# Fitting a nanobody to a MalT-like TPR protein

The target, a MalT-like TPR region domain-containing protein from Hungatella hathewayi: MSLSNRLIQQYQNSMTTNHSVFREVLKMTEECLTLAEHEFEKKGAVYMSLGNLYVTVEDWKKALEYFKLAKKQFTISNSRYLESAEMAIGIYENY

The starting nanobody: DVQLVESGGGLVQPGGSLRLSCAASESILGFLYEAWYRQGPGEQRELVAVIVPRRPPKYADSVKGRFTISRDNAKNMVYLLMSNLRPEDTAVYYCNRGAFGPWGQGTQVTVSS

Computed backbone of the complex, before any changes:
């Protein structure tokens, strides 16, 4: 989660919206997903990061899809982050 | 972890105003949103106001036109300006700024004649 937030911060601190920077961050985040494939808690955190990334480019549909995937993983792992996924869903489903 | 501290609550008469503040111990990296929730006696926590990146604020119908959420980027502060307060606004108010951490203690707002 802290790595994912750092990646989002780097993109948000960009002077311009840059599709190549977005794609690079997306690629790195998806690689984290592969590494987390067998751990529900870590996989949920990577899905939250993917959702956050798509929020930054206003792709609300993809963002929402990833937040729902995160909720699914956090439900299985009984994660303390389940509520964070639920809150993100509640907020972004109206955009 | 970032620590969030709510303040600015108090006892106020109907029709009064308060400004709630939300301070963070450090810059919150990668905001998903900035929001205020409230929980009244025996009630579930309710979203009151929210800002998401590059979009206008949204409000619960019960507070629309009376409450204003705002952000001071220089101070890393989020505010909730509450005007024309009513007894039903009595609640503990909590901020949330896209955090993966626990809820703070909140700040009590009591509106009583």
């Amino acid at each position: 989660m802290s790595l994912s937030n750092r990646l989002i911060q780097q993109y948000q601190n960009s002077m311009t919206t840059n599709h190549s920077v977005f794609r690079e961050v997306l690629k790195m985040t998806e690689e984290c997903l592969t590494l987390a494939e067998h751990e529900f808690e870590k996989k949920g955190a990577v899905y939250m990061s993917l959702g956050n990334l798509y929020v930054t480019v206003e792709d609300w549909k993809k963002a929402l899809e990833y937040f729902k995937l995160a909720k699914k993983q956090f439900t299985i792992s009984n994660s303390r982050y389940l509520e964070s996924a639920e809150m993100a869903i509640g907020i972004y489903e109206n955009y | 972890d970032v620590q969030l501290v709510e303040s600015g609550g108090g006892l106020v008469q109907p029709g009064g105003s308060l400004r709630l503040s939300c301070a963070a111990s450090e810059s919150i990296l990668g905001f998903l949103y900035e929001a205020w929730y409230r929980q009244g006696p025996g009630e579930q926590r309710e979203l009151v106001a929210v800002i998401v990146p590059r979009r206008p604020p949204k409000y619960a119908d019960s507070v629309k036109g009376r409450f204003t959420i705002s952000r001071d980027n220089a101070k890393n502060m989020v505010y909730l300006l509450m005007s024309n307060l009513r007894p039903e606004d009595t609640a503990v108010y909590y901020c949330n700024r896209g955090a993966f951490g626990p809820w703070g203690q909140g700040t009590q707002v009591t509106v009583s004649s």

The site is mostly helical, with hydrophobic and aromatic target residues (M87, I91, Y92, Y95) alongside charged ones (E58, R80, E83). Numbering is sequential along each chain, not an antibody scheme, and all mutations are in the binder. Every structure here, and every gain or loss, is a computed estimate rather than a measurement.

## CDR2 and its neighbouring loops

Problem: How do F31Y in CDR1 and V52I in CDR2 affect the starting design?

Solution: Predicted affinity decreases. Binder F31 has no steady contact, while V52 rests against target Y92 and Y95. Isoleucine may crowd those rings, but the variant has no reliable pose to check. The starting design remains the running best.

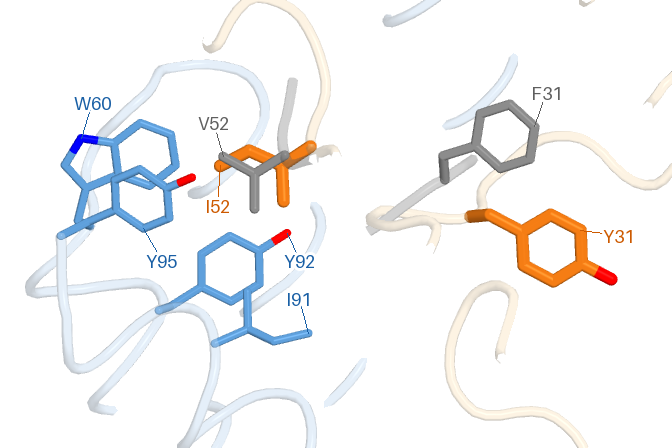
V52I and F31Y near target I91, Y92 and Y95, with old side chains gray, new ones orange and target residues blue. In every panel, a dashed line is a polar contact in that particular model; the text counts only contacts that most of the models share.

Problem: What follows from Y33F in CDR1 with V52M and K58L in CDR2?

Solution: The variant scores below the running best. Binder Y33 originally meets target I91, and K58 lies against target Y95 while hydrogen-bonding to the N94 backbone. Leucine's side chain cannot make that bond, though the uncertain pose leaves the cause open.

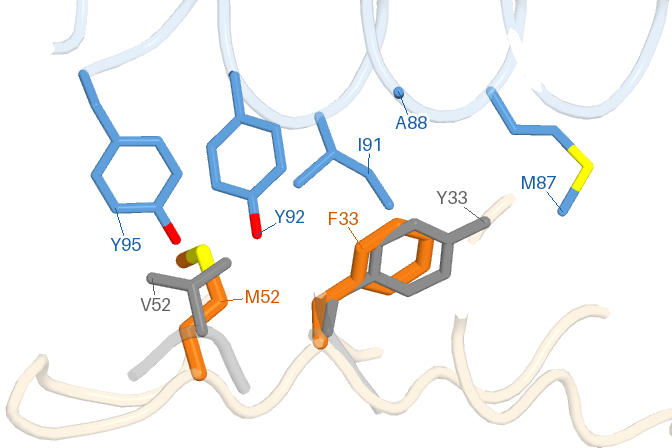
Y33F and V52M, laid onto the earlier pose, near target I91, Y92 and Y95.

Problem: Does adding hydroxyls through V52T and, in CDR3, F100Y help?

Solution: The pair comes out behind in the prediction, with no dependable pose. Binder V52 and F100 both start in greasy surroundings, the latter against target M48 and Y81, where a hydroxyl might be costly to bury.

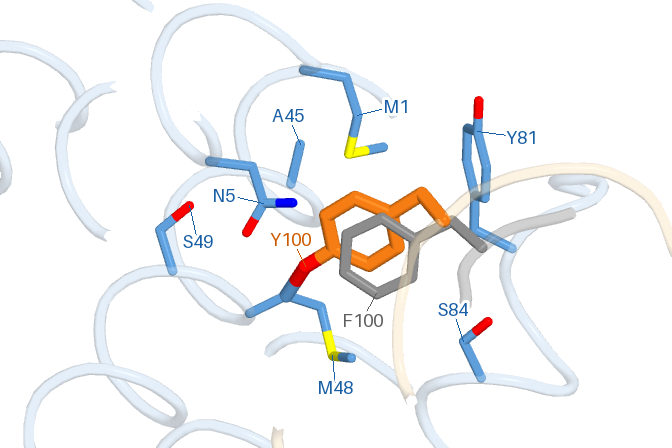
F100Y near target M48, Y81 and S84.

Problem: How does L32V in CDR1 fare with K58T and F100H?

Solution: This is a poorer predicted binder, and its placement is unclear. Binder L32 contacts target N52 and makes a backbone hydrogen bond to target Y92. All three replacements are smaller and may fall short of their partners.

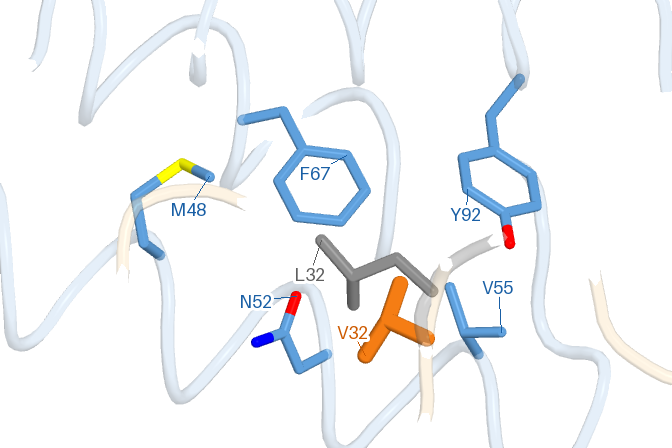
L32V near target N52, V55 and Y92.

Problem: What happens with P53Y and R54L in CDR2, plus N96Q in CDR3?

Solution: Predicted affinity decreases sharply, and no pose is convincing. In the running best, binder P53 meets target V55, N96 meets target M87, and R54 forms a salt bridge with target E58. Losing that charge and proline's rigidity could both matter.

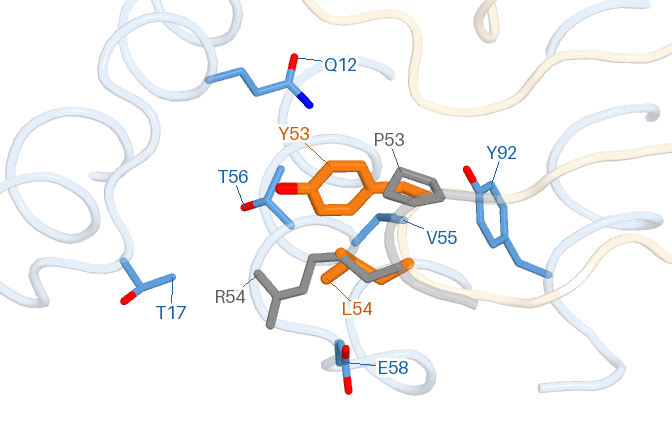
P53Y and R54L near target V55, T56 and E58.

## The CDR1 and CDR3 edges

Problem: What do L29E in CDR1 and G101P in CDR3 do?

Solution: The variant scores above the starting design and becomes the running best. Binder L29 only grazed target Q9, and neither new residue holds a steady contact. Elsewhere, binder D1 gains a salt bridge with target R80, which F100 now also touches, while the bridge from R54 to target E58 and the hydrogen bond from A99 to target S84 disappear. Proline may stiffen CDR3, but the contacts do not settle the cause.

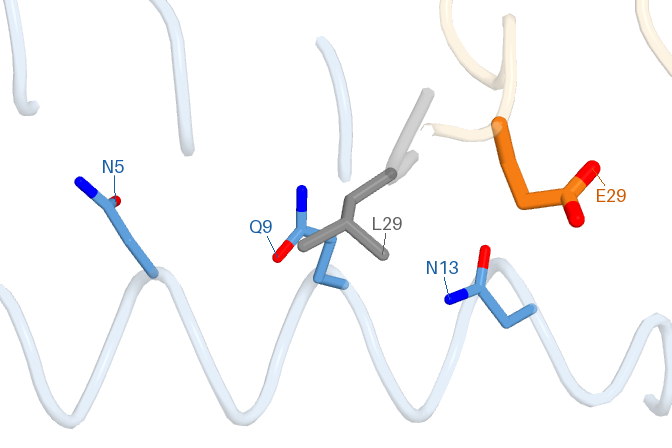
L29E near target N5, Q9 and N13.

Problem: How do L32I and F100R compare with this running best?

Solution: Predicted affinity increases, and both are carried forward. The pose shifts, and binder I32 trades leucine's contact with target F67 for I8, Y11 and V55, retaining N52 and the backbone bond to Y92. Binder R100 keeps target Y81 but not R80. Binder G30 gains a backbone bond to target N52 and F31 reaches target M48 and S84, although P53 leaves target V55. Better seating of CDR1 is plausible, but neither mutation is tested alone.

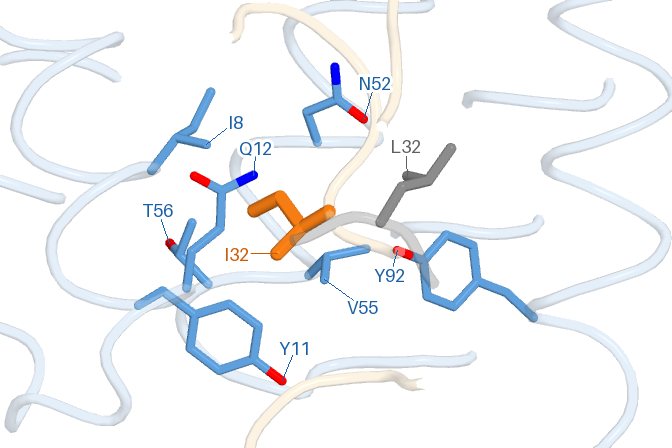
L32I near target I8, Y11, N52 and V55.

Problem: What if I32L is combined with Y33F and R100L?

Solution: The result is far inferior by the score, without a trustworthy pose. It replaces the broadly engaged binder I32, removes the hydroxyl from Y33, now against target I91 and Y92, and strips the charge from R100. Their effects cannot be separated.

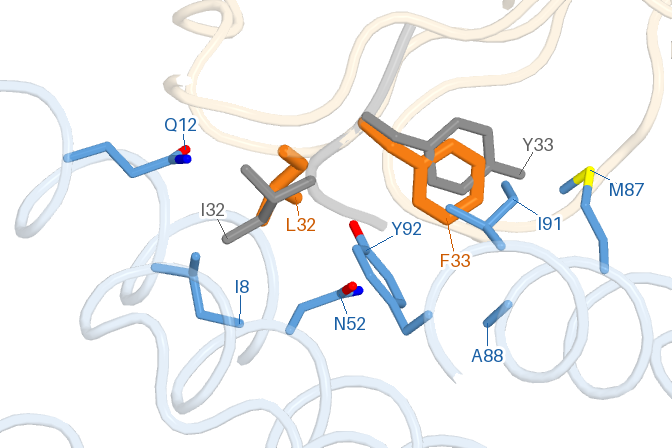
I32L and Y33F near target I8, N52, I91 and Y92.

Problem: How does CDR3 respond to A99G and R100Y?

Solution: The variant comes out far behind in the prediction. Binder G99 gains a backbone bond to target S84, but Y100 only skims target A45, M48, Y81 and S84, where arginine rested on Y81. As the pose shifts, binder G30, F31 and I32 lose their holds on target N52, S84 and I8, respectively, perhaps outweighing the new bond.

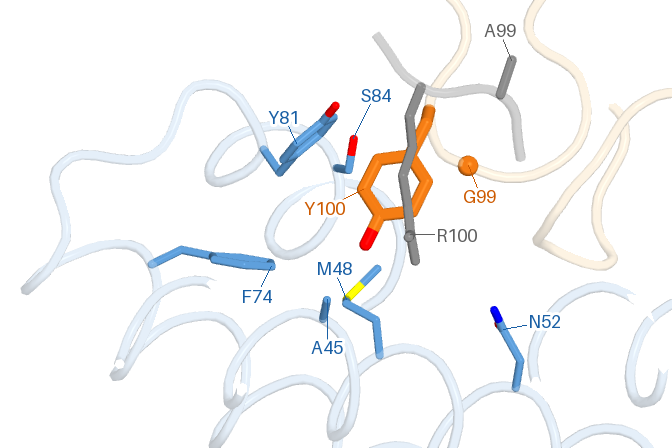
R100Y and A99G near target M48, Y81 and S84.

## The hydrophobic centre and its flanks

Problem: What is the effect of Y33R, R54K and R55P?

Solution: This is a much poorer predicted binder, with no settled pose. Binder R33 would bring charge to the hydrophobic surface of target I91 and Y92. Lysine may not reproduce binder R54's restored bridge to target E58 and bond to the M15 backbone, and proline lacks R55's reach toward target W60 and Y95.

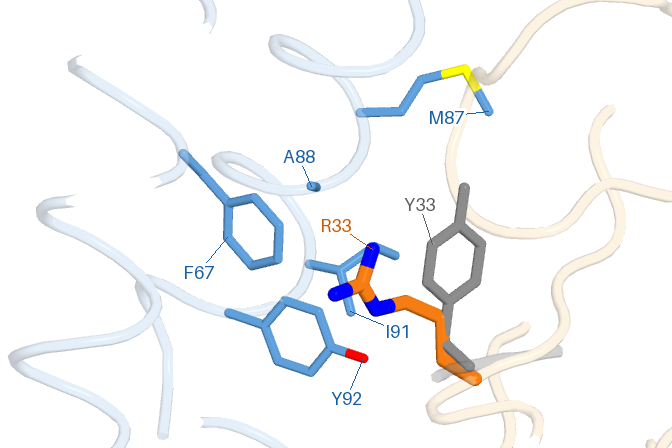
Y33R, laid onto the earlier pose, near target M87, I91 and Y92.

Problem: What comes of Y33F with G98N and A99G in CDR3?

Solution: The variant is superior by the score and becomes the running best. In a shifted pose, binder F33 leaves target Y92 and covers M87, A88 and I91, a nonpolar patch suited to phenylalanine. Binder G99 gains a backbone bond to target S84, while N98, like the glycine before it, has no steady partner.

Binder F31 gains a backbone bond to target Q12, P53 regains target V55, and P101 meets target R80. The side contacts of F31 with target M48 and S84 go, as does G30's bond to target N52. Y33F and A99G both appeared in losing variants, so their value may depend on the accompanying mutations.

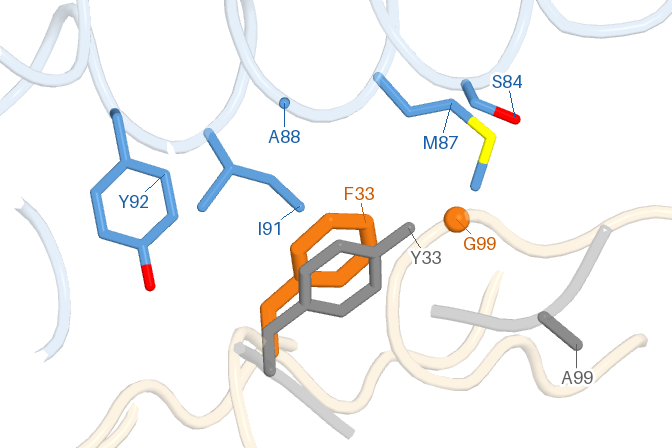
Y33F and A99G near target S84, M87, A88 and I91.

Problem: How do K58V and P101L perform?

Solution: They score below the running best, in a different pose. Binder V58 meets target E24, V25 and M28 instead of N94 and Y95. Binder L101 leaves target R80 and Y81 for M48, S84, M87 and A88, with a backbone bond to S84. The relocation suggests that the original residues help position the nanobody.

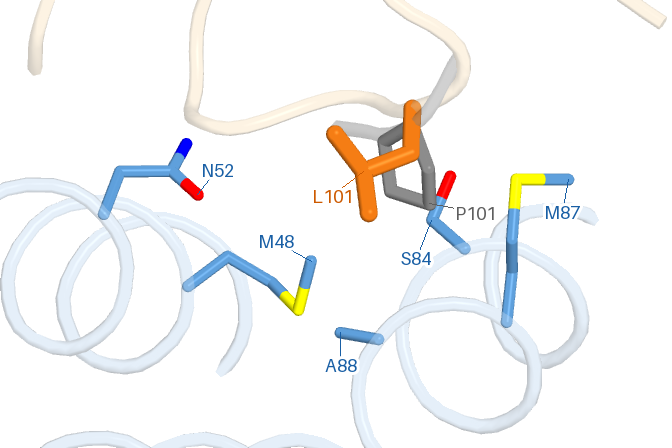
P101L near target M48, S84 and M87, with the old binder laid onto the new pose.

Problem: What results from I32G and P101T?

Solution: Predicted affinity decreases. Binder G32 loses isoleucine's contacts with target N52 and V55 and its backbone bond to Y92, while T101 only brushes the surface around target R80. Binder F33 now contacts and bonds to target Y92, and F31 swaps its bond to target Q12 for packing, but D1's salt bridge is lost. Looser packing in both loops may be responsible.

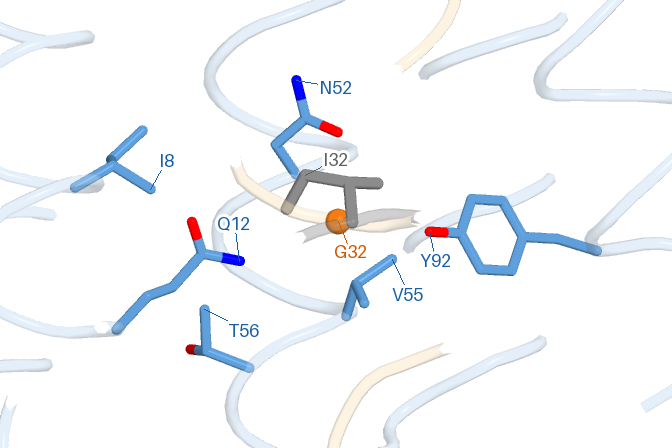
I32G near target N52, V55 and Y92.

## The charged rim

Problem: How does G30K in CDR1 fare alongside V52M and R55Y?

Solution: The variant scores far below the running best and cannot be placed reliably. Binder G30 lightly touches target Q9 and Q12, where lysine adds bulk. Methionine may fit target Y92 and Y95 less neatly than valine, and tyrosine cannot keep binder R55's salt bridge with target E58.

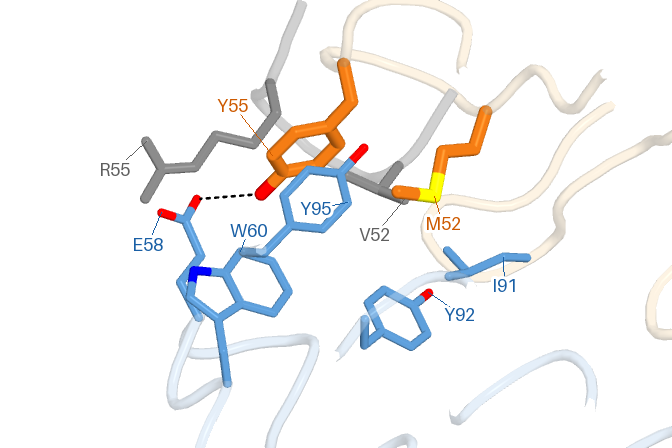
R55Y and V52M near target E58, W60, Y92 and Y95.

Problem: What do E29S and F33L do to CDR1?

Solution: They yield a much poorer predicted binder, of uncertain pose. Binder E29 now lies against target N5, which serine may not reach. Leucine keeps position 33 hydrophobic but might cover target M87, A88 and I91 less well than a ring.

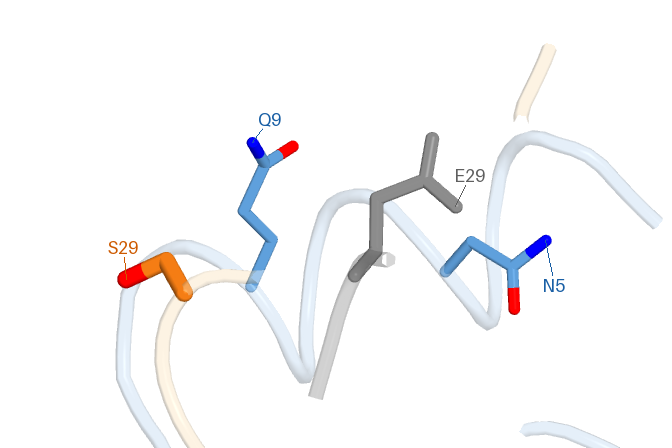
E29S, laid onto the earlier pose, near target N5 and Q9.

Problem: What happens when R55F and R100I replace two arginines?

Solution: Predicted affinity decreases steeply, leaving no credible pose. Binder R100 only grazes target N5 and S84, whereas R55 pairs with target E58 and lies along W60 and Y95. Phenylalanine could suit those rings but cannot supply the charge.

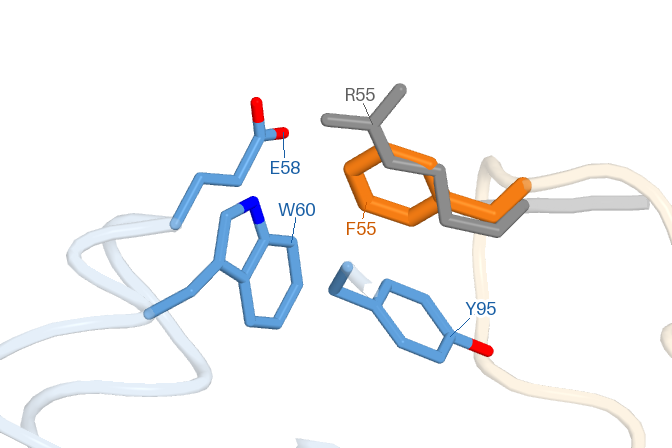
R55F near target E58, W60 and Y95.

Problem: How does the pairing of R54L and P101R turn out?

Solution: It comes out far behind in the prediction. Binder L54 merely contacts target T56, losing arginine's bond to that backbone, contact with T16 and salt bridge with E58. Binder R101 exchanges target R80 and Y81 for a bridge to E83, and N98 gains a backbone bond to target S84. These gains apparently do not compensate.

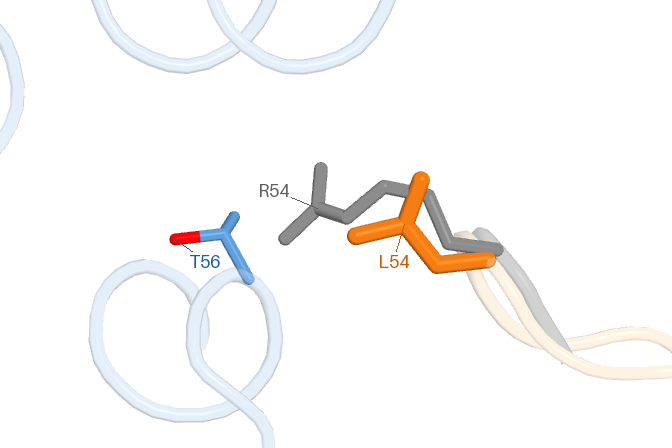
R54L near target T56, with the old binder laid onto the new pose.

## What the target wants

The overall best carries L29E, L32I, Y33F, G98N, A99G, F100R and G101P. It scores far above the start, with moderate confidence in its modelled interface.

Its sequence: DVQLVESGGGLVQPGGSLRLSCAASESIEGFIFEAWYRQGPGEQRELVAVIVPRRPPKYADSVKGRFTISRDNAKNMVYLLMSNLRPEDTAVYYCNRNGRPPWGQGTQVTVSS

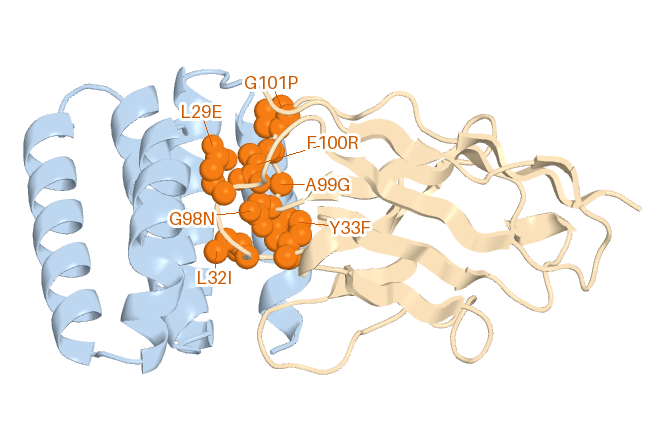
The final complex, with the target pale blue, the binder pale orange and side chains changed from the start as orange spheres.

Because mutations always come in groups, single-position preferences are inferences. The predictions favor a hydrophobic centre: binder I32 against target N52 and V55, an aromatic F33 over target M87, A88 and I91, and a compact V52 against target Y92 and Y95. Unchanged binder Y37, V50 and W103 also cover target M87 and I91.

Around this centre they favor long, positive side chains: binder R54 and R55 at target E58, and K58 reaching the target N94 backbone. In CDR3 they favor a small G99, whose backbone bonds to target S84, and a rigid P101 beside target R80 and Y81. Arginine is preferred at binder position 100, though its sparse contacts do not explain why.

The predictions argue against removing the CDR2 charges, shrinking binder position 32, putting charge at 33, or replacing V52 or P101.